Shaping a nanobody against tubulin-specific chaperone A

Our target is tubulin-specific chaperone A, a small helical protein that assists the folding of beta-tubulin, here in an animal form. The site lies along its helices and is rich in acidic side chains, with some basic and hydrophobic ones among them.

The target's sequence is: MADPRIKQIKIKTGVVKRLTKEKESYEKEAVQLEEKLEKMKADGKDEHDIRKQGEVLQESRSMVPDTVRRLKKAYAELEELLEKESDLSEVEEFTQAKEALKLAEPIVA

Our starting binder is a nanobody of 123 residues: EVQLVESGGGLVQAGGSLRLFCAASGFTSDAYYISWLRQAPGKRREWVALIDEDGYTNYADSVKDRFTISRDNAKNTVSLQMNSLKPEDTAIYFCARGQRGRLPLLEEAYDYWGQGTQVTVSS

This is the structural model for those sequences.
């Protein structure tokens, strides 16, 4: 039987960690899409293809601020949970949660 | 082995509704999302909607407020409810599995694809 408080800490930590990684990955892929679009223009590719690629880039860029909003919410929920369950400060899951918050802090600040 | 099988396509009048289903099997517990994408005649494939394992959903602007993606984990199915259909929604609709962390608008984000189901909206 697992302690439900520890389970919740683990779940919310996972969400914070996934969103932190996703934000970084989305930014990297968006840069790559922008570079691809610039090369298509320089190579004189078909105008329809260039326009479609630009639409992909624009929609993909919107994923970054959306991910940051989701991360801010997940960050706050995990912070609140750790404050509520401070008696668990010695368990491994609590330590991992604090580490996840530390890594996410520059993004949500 | 991961398999995705679409169903529910057909012919429908403009203004009508249709529900597509994506049966997913062979999945492990890794973090993935399921998207619907569509390809209209003579056009490139475009992303329509996604749902991830946390229940997060997102939609292309062209279908927002008309389409609803949902997930039934007990049946391992993802469905797409399409309302207020327009002739421009006519396309082959694909479900596909993408890895979390890969942008859903990139075709290379998807490692498994269904065979597609035809939706035709008559005027």
């Amino acid at each position: 039987m697992a302690d439900p408080r520890i389970k919740q800490i683990k779940i919310k930590t996972g969400v914070v960690k996934r969103l932190t990684k996703e934000k970084e990955s989305y930014e990297k892929e968006a840069v790559q899409l922008e570079e691809k679009l610039e090369k298509m223009k320089a190579d004189g590719k078909d105008e329809h293809d260039i326009r479609k690629q630009g639409e992909v880039l624009q929609e993909s860029r919107s994923m970054v601020p959306d991910t940051v909003r989701r991360l801010k919410k997940a960050y706050a929920e995990l912070e609140e949970l750790l404050e509520k369950e401070s008696d668990l400060s010695e368990v491994e899951e609590f330590t991992q949660a604090k580490e996840a918050l530390k890594l996410a802090e520059p993004i949500v600040a | 082995e991961v398999q995705l099988v679409e169903s529910g396509g057909g012919l429908v009048q403009a203004g009508g509704s249709l529900r597509l289903f994506c049966a997913a099997s062979g999945f492990t517990s890794d973090a993935y999302y399921i998207s619907w994408l569509r390809q209209a005649p003579g056009k490139r494939r475009e992303w329509v909607a996604l749902i991830d394992e946390d229940g997060y959903t997102n939609y292309a602007d062209s279908v927002k407020d008309r389409f609803t993606i949902s997930r039934d984990n007990a049946k391992n199915t993802v469905s797409l409810q399409m309302n207020s259909l327009k002739p421009e929604d006519t396309a082959i609709y694909f479900c596909a599995r993408g890895q979390r962390g890969r942008l859903p608008l990139l075709e290379e984000a998807y490692d498994y694809w269904g065979q597609g189901t035809q939706v035709t909206v008559s005027s």

Numbering is sequential along each chain, with no antibody scheme. Every structure and every change in binding here is computed, not measured. Each round makes one swap in the binder and compares it with the best so far, the working design.

We begin in CDR2 with Tyr56Ala. The tyrosine lies against target Asp66 and Arg70 and hydrogen-bonds to the aspartate. This swap probably impairs binding severely. The variant cannot be placed reliably on the target, which suggests that the ring is an important support.

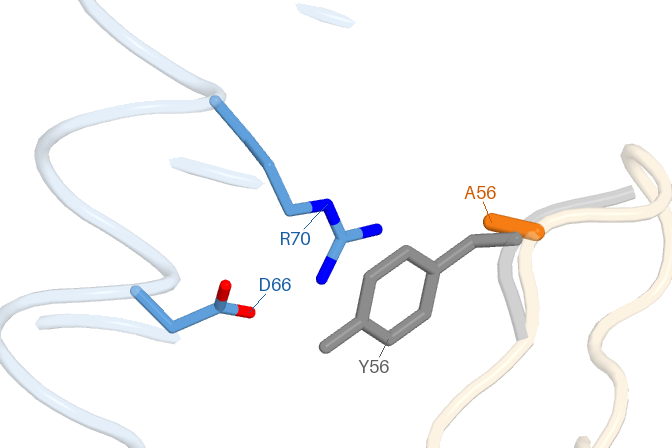
Tyr56Ala overlaid on the earlier pose near target Asp66 and Arg70, with the old side chain gray, the new one orange and target residues blue. Dashes in these pictures mark polar contacts in a single prediction; the description keeps to bonds found in a majority of the models.

Next is Gly101Lys in CDR3, where glycine only grazes target Glu22, Ser25, Tyr26 and Glu29. With lysine installed, the binder is predicted to be far inferior. No dependable complex emerges. Despite the nearby acids, there may simply be no room for a long side chain.

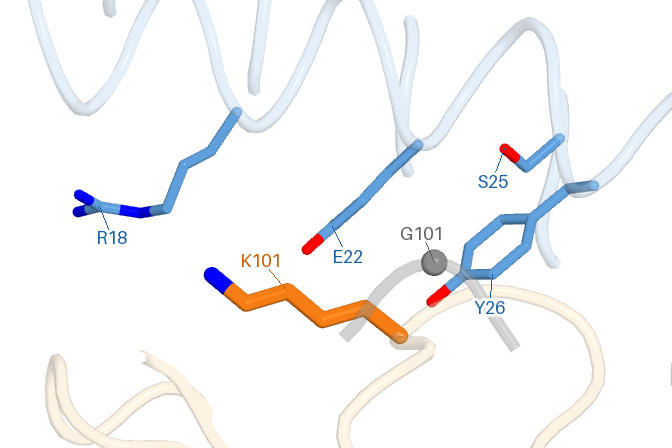
Gly101Lys overlaid on the earlier pose near target Arg18, Glu22, Ser25 and Tyr26.

Glu53Ser replaces a CDR2 glutamate that forms a salt bridge with target Arg18. If serine is introduced, the predicted verdict is improvement, and this becomes the working design. Serine makes no lasting contact, but binder Asp30 now pairs with that arginine, while binder Arg44 loses its bridge to target Asp49. Perhaps thinning a run of three acidic residues eases repulsion within the loop.

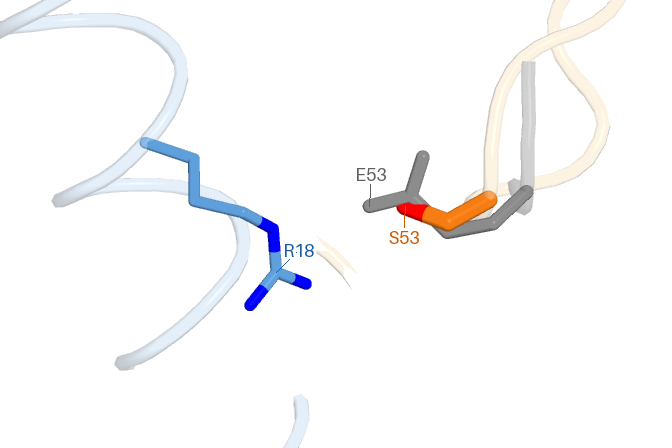
Glu53Ser beside target Arg18.

Now take Arg102Trp in CDR3. The arginine rests on target Glu29 and pairs with its charge. We expect this variant to bind far less tightly than the working design. Its placement is uncertain, plausibly because a bulky neutral ring cannot replace the salt bridge.

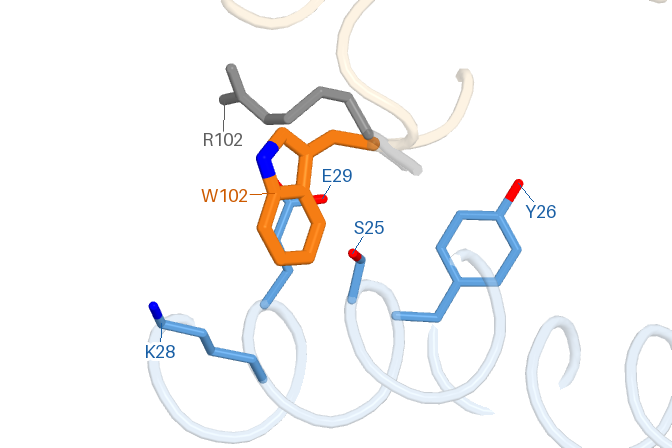
Arg102Trp overlaid on the earlier pose near target Ser25, Tyr26, Lys28 and Glu29.

In the same loop comes Arg100Leu. This arginine lies against target Arg18 and Glu22 and bridges to the glutamate, while sitting near the like charges of target Arg18 and Arg70. Note that leucine greatly weakens predicted affinity. There is no trustworthy pose to inspect, but the salt bridge seems to be worth more than any relief from repulsion.

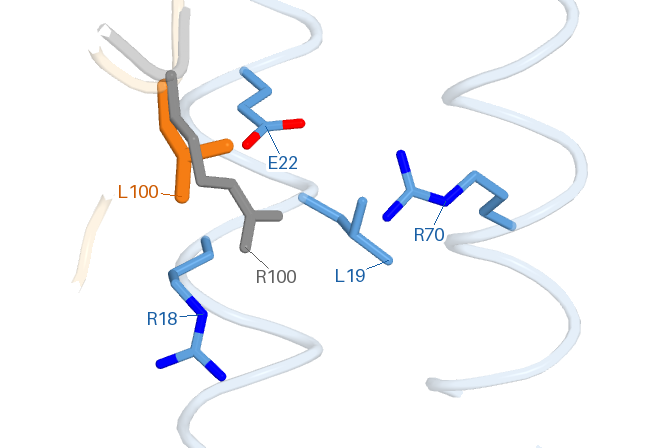
Arg100Leu overlaid on the earlier pose near target Arg18, Leu19, Glu22 and Arg70.

Arg100Lys replaces that same partner of target Glu22 with another positive residue. Basically, it pushes modelled binding sharply downward. Lysine stays against target Arg18 but misses the glutamate. Taken with leucine, this suggests that the position needs arginine's reach and broad charged tip.

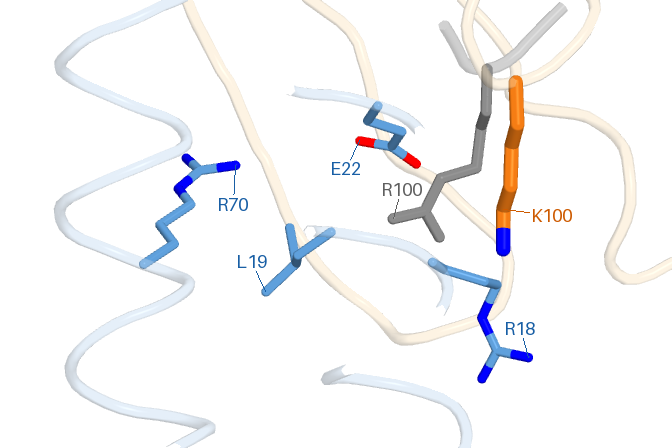
Arg100Lys among target Arg18, Leu19, Glu22 and Arg70.

We return to CDR2 for Tyr56Thr. In the working design, the tyrosine leans on target Arg70. Threonine probably impairs binding badly. As with alanine, no clear pose results, so a small side chain, even one with a hydroxyl, apparently cannot stand in for the ring.

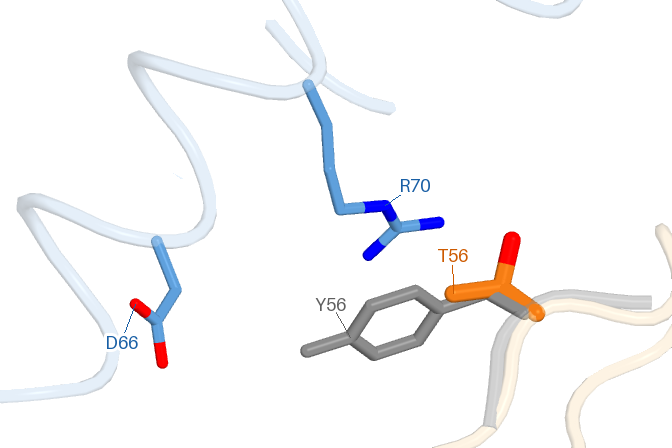
Tyr56Thr overlaid on the earlier pose near target Asp66 and Arg70.

Two positions along is Asn58Lys, where asparagine just brushes target Met63 and Asp66. With lysine installed, the binder is predicted to be superior, and we carry the swap forward. Lysine bridges to target Asp66, hydrogen-bonds to Ser62 and lies across Met63, so length and positive charge both seem useful. Elsewhere, binder Asp54 gains a bridge to target Arg70, and backbone hydrogen bonds link binder Asp61 and Gly101 to target Glu59 and Ser25, respectively.

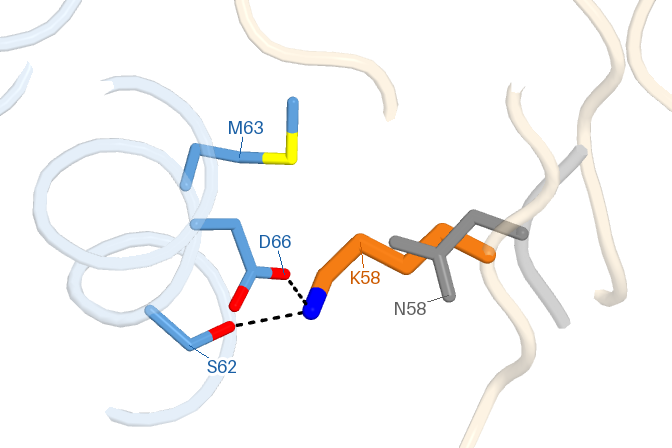
Asn58Lys beside target Ser62, Met63 and Asp66.

Leu105Glu changes a CDR3 leucine that sits against target Val56 and Glu59. If glutamate is introduced, the computed verdict is severe impairment. The binder adopts a different pose, and the new side chain finds no stable partner. The likely costs are lost hydrophobic contact and repulsion from target Glu59.

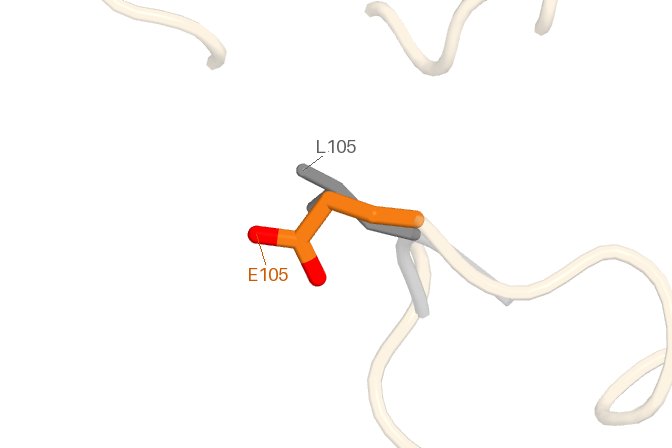
Leu105Glu with the old binder overlaid on the new pose, and no target residue near enough to draw.

Next door, Pro104Val replaces a proline that touches target Met63. This variant should, by prediction, bind less tightly than the working design. Valine gains a backbone hydrogen bond to target Glu59 but gives up the methionine contact, and binder Asp54 loses its bridge to target Arg70. Proline's rigidity may help set the loop's shape.

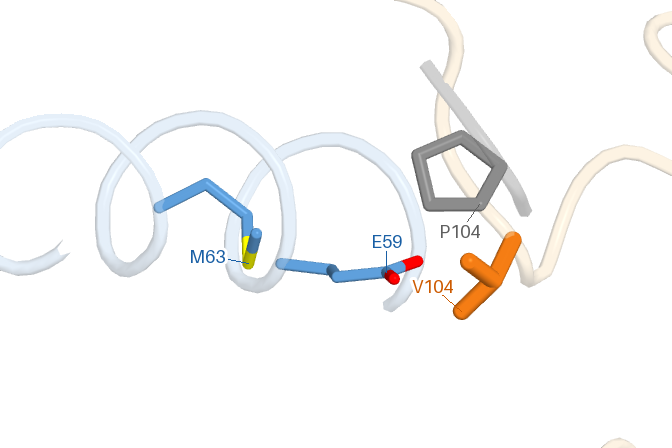
Pro104Val beside target Glu59 and Met63.

Then comes Leu103His, also in CDR3. Leucine nestles among target Tyr26, Glu29, Ser60 and Met63, with a backbone hydrogen bond to the glutamate. Note that histidine leaves predicted affinity about as it is, so leucine stays. Histidine keeps that bond and adds one to the backbone of target Glu59, but loses its packing against target Tyr26 and Glu29. Gains and losses may roughly cancel.

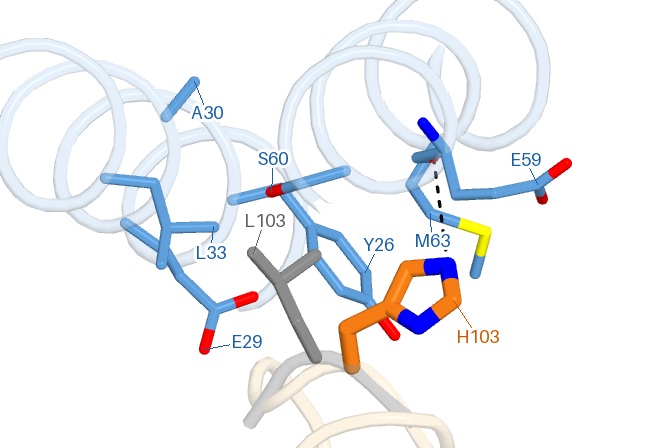
Leu103His among target Tyr26, Glu29, Glu59, Ser60 and Met63.

Lys58Ser exchanges the CDR2 lysine that engages target Ser62, Met63 and Asp66. Basically, serine pushes expected binding downward. It hardly reaches the methionine and makes neither polar contact, presumably because it is short and uncharged.

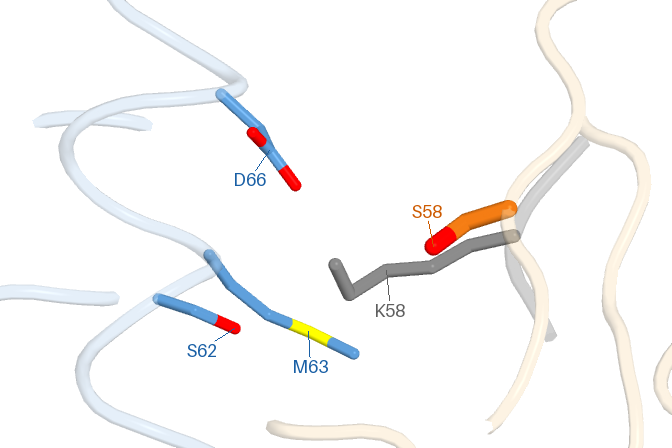
Lys58Ser beside target Ser62, Met63 and Asp66.

Lys58Gln puts a fairly long amide in place of that same partner of target Asp66. It probably impairs binding by a wide margin. Glutamine only skims target Met63, and binder Asp52 and Asp54 both lose their bridges to target Arg70. That wider loss may explain why it fares even worse than serine.

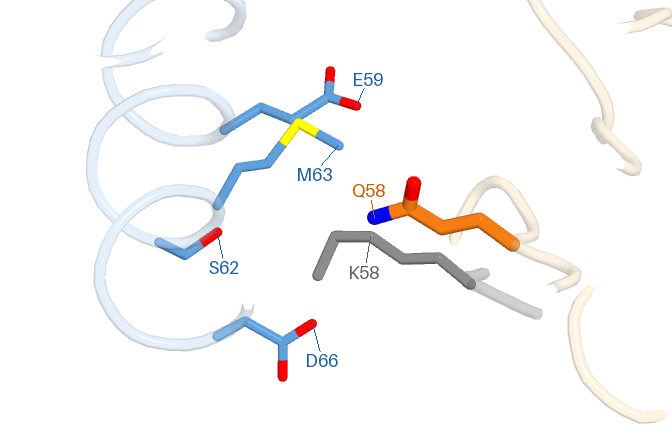
Lys58Gln beside target Glu59, Ser62, Met63 and Asp66.

Staying in CDR2, Asp54Trp replaces an aspartate that bridges to target Arg18 and Arg70. With tryptophan installed, the binder is predicted to be greatly inferior. The ring settles against target Val15, Arg18 and Leu19, but both bridges go, as does the one from binder Asp30 to target Arg18. Added packing apparently cannot repay the lost charge pairs.

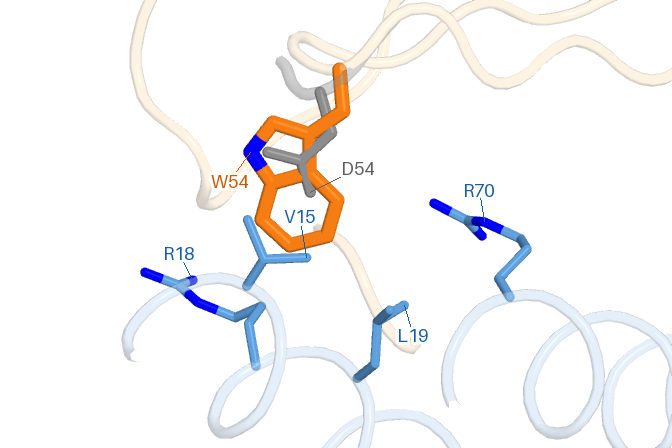
Asp54Trp among target Val15, Arg18, Leu19 and Arg70.

Lys58His places a ring where lysine meets target Ser62, Met63 and Asp66. If histidine is introduced, the modelled verdict is impairment. Only the methionine contact survives. Histidine is mostly neutral, so, like asparagine, serine and glutamine, it points to the value of lysine's charge.

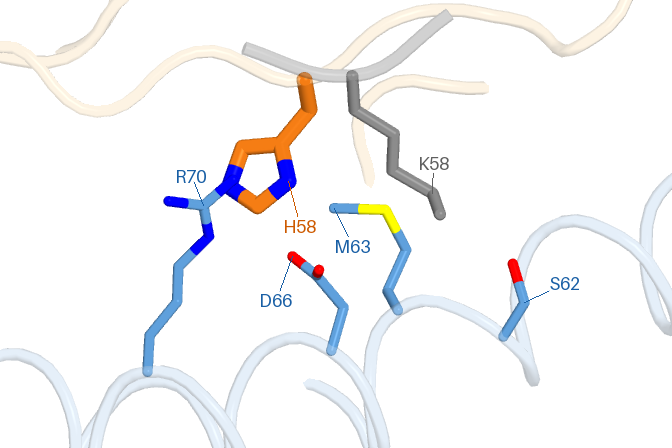
Lys58His beside target Ser62, Met63, Asp66 and Arg70.

Leu103Thr revisits the CDR3 leucine lying among target Tyr26, Glu29, Ser60 and Met63. This variant is expected to bind more tightly than the working design, and we keep it. Threonine retains the backbone bond to target Glu29 and rests against Glu29 and Ser60. Binder Lys58 gains a bridge to target Glu59 and binder Arg44 meets target His48, though some polar contacts disappear, including binder Asp54's bridge to target Arg70. Since leucine and histidine fare alike, threonine's smaller size may be what lets the binder settle better.

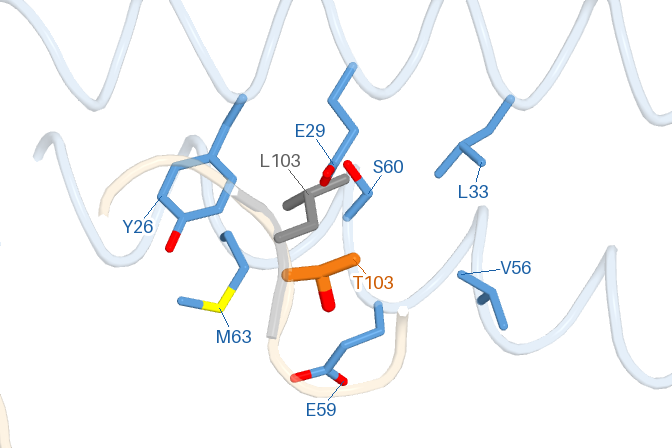
Leu103Thr among target Tyr26, Glu29, Glu59, Ser60 and Met63.

The best design overall is therefore Glu53Ser/Asn58Lys/Leu103Thr. It is predicted to bind far better than the start, and its interface is modelled with confidence.

Its sequence is: EVQLVESGGGLVQAGGSLRLFCAASGFTSDAYYISWLRQAPGKRREWVALIDSDGYTKYADSVKDRFTISRDNAKNTVSLQMNSLKPEDTAIYFCARGQRGRTPLLEEAYDYWGQGTQVTVSS

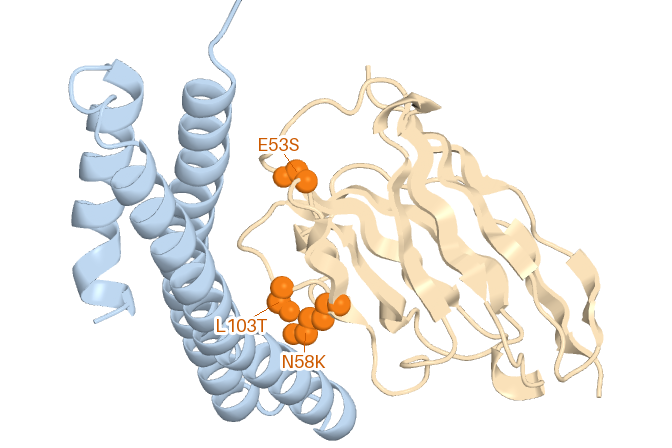
The final complex, with the target pale blue, the binder pale orange and the side chains of Glu53Ser/Asn58Lys/Leu103Thr as orange spheres.

So what does this target want? The predictions chiefly favor well-placed opposite charges. Its acidic residues call for long positive side chains: binder Arg100 for target Glu22, binder Arg102 for target Glu29, and binder Lys58 for target Glu59 and Asp66. Its arginines call for acids, with binder Asp30 and Asp54 at target Arg18, and binder Asp52 at target Arg70.

Around those pairs, the predictions favor a binder with tyrosine's ring at 56, glycine at 101, compact threonine at 103, proline at 104 and hydrophobic leucine at 105, and with serine over glutamate at 53. They argue against trading the key salt bridges for hydrophobic bulk, shrinking the tyrosine, crowding the glycine, putting an acid beside target Glu59, or assuming that lysine can do arginine's job.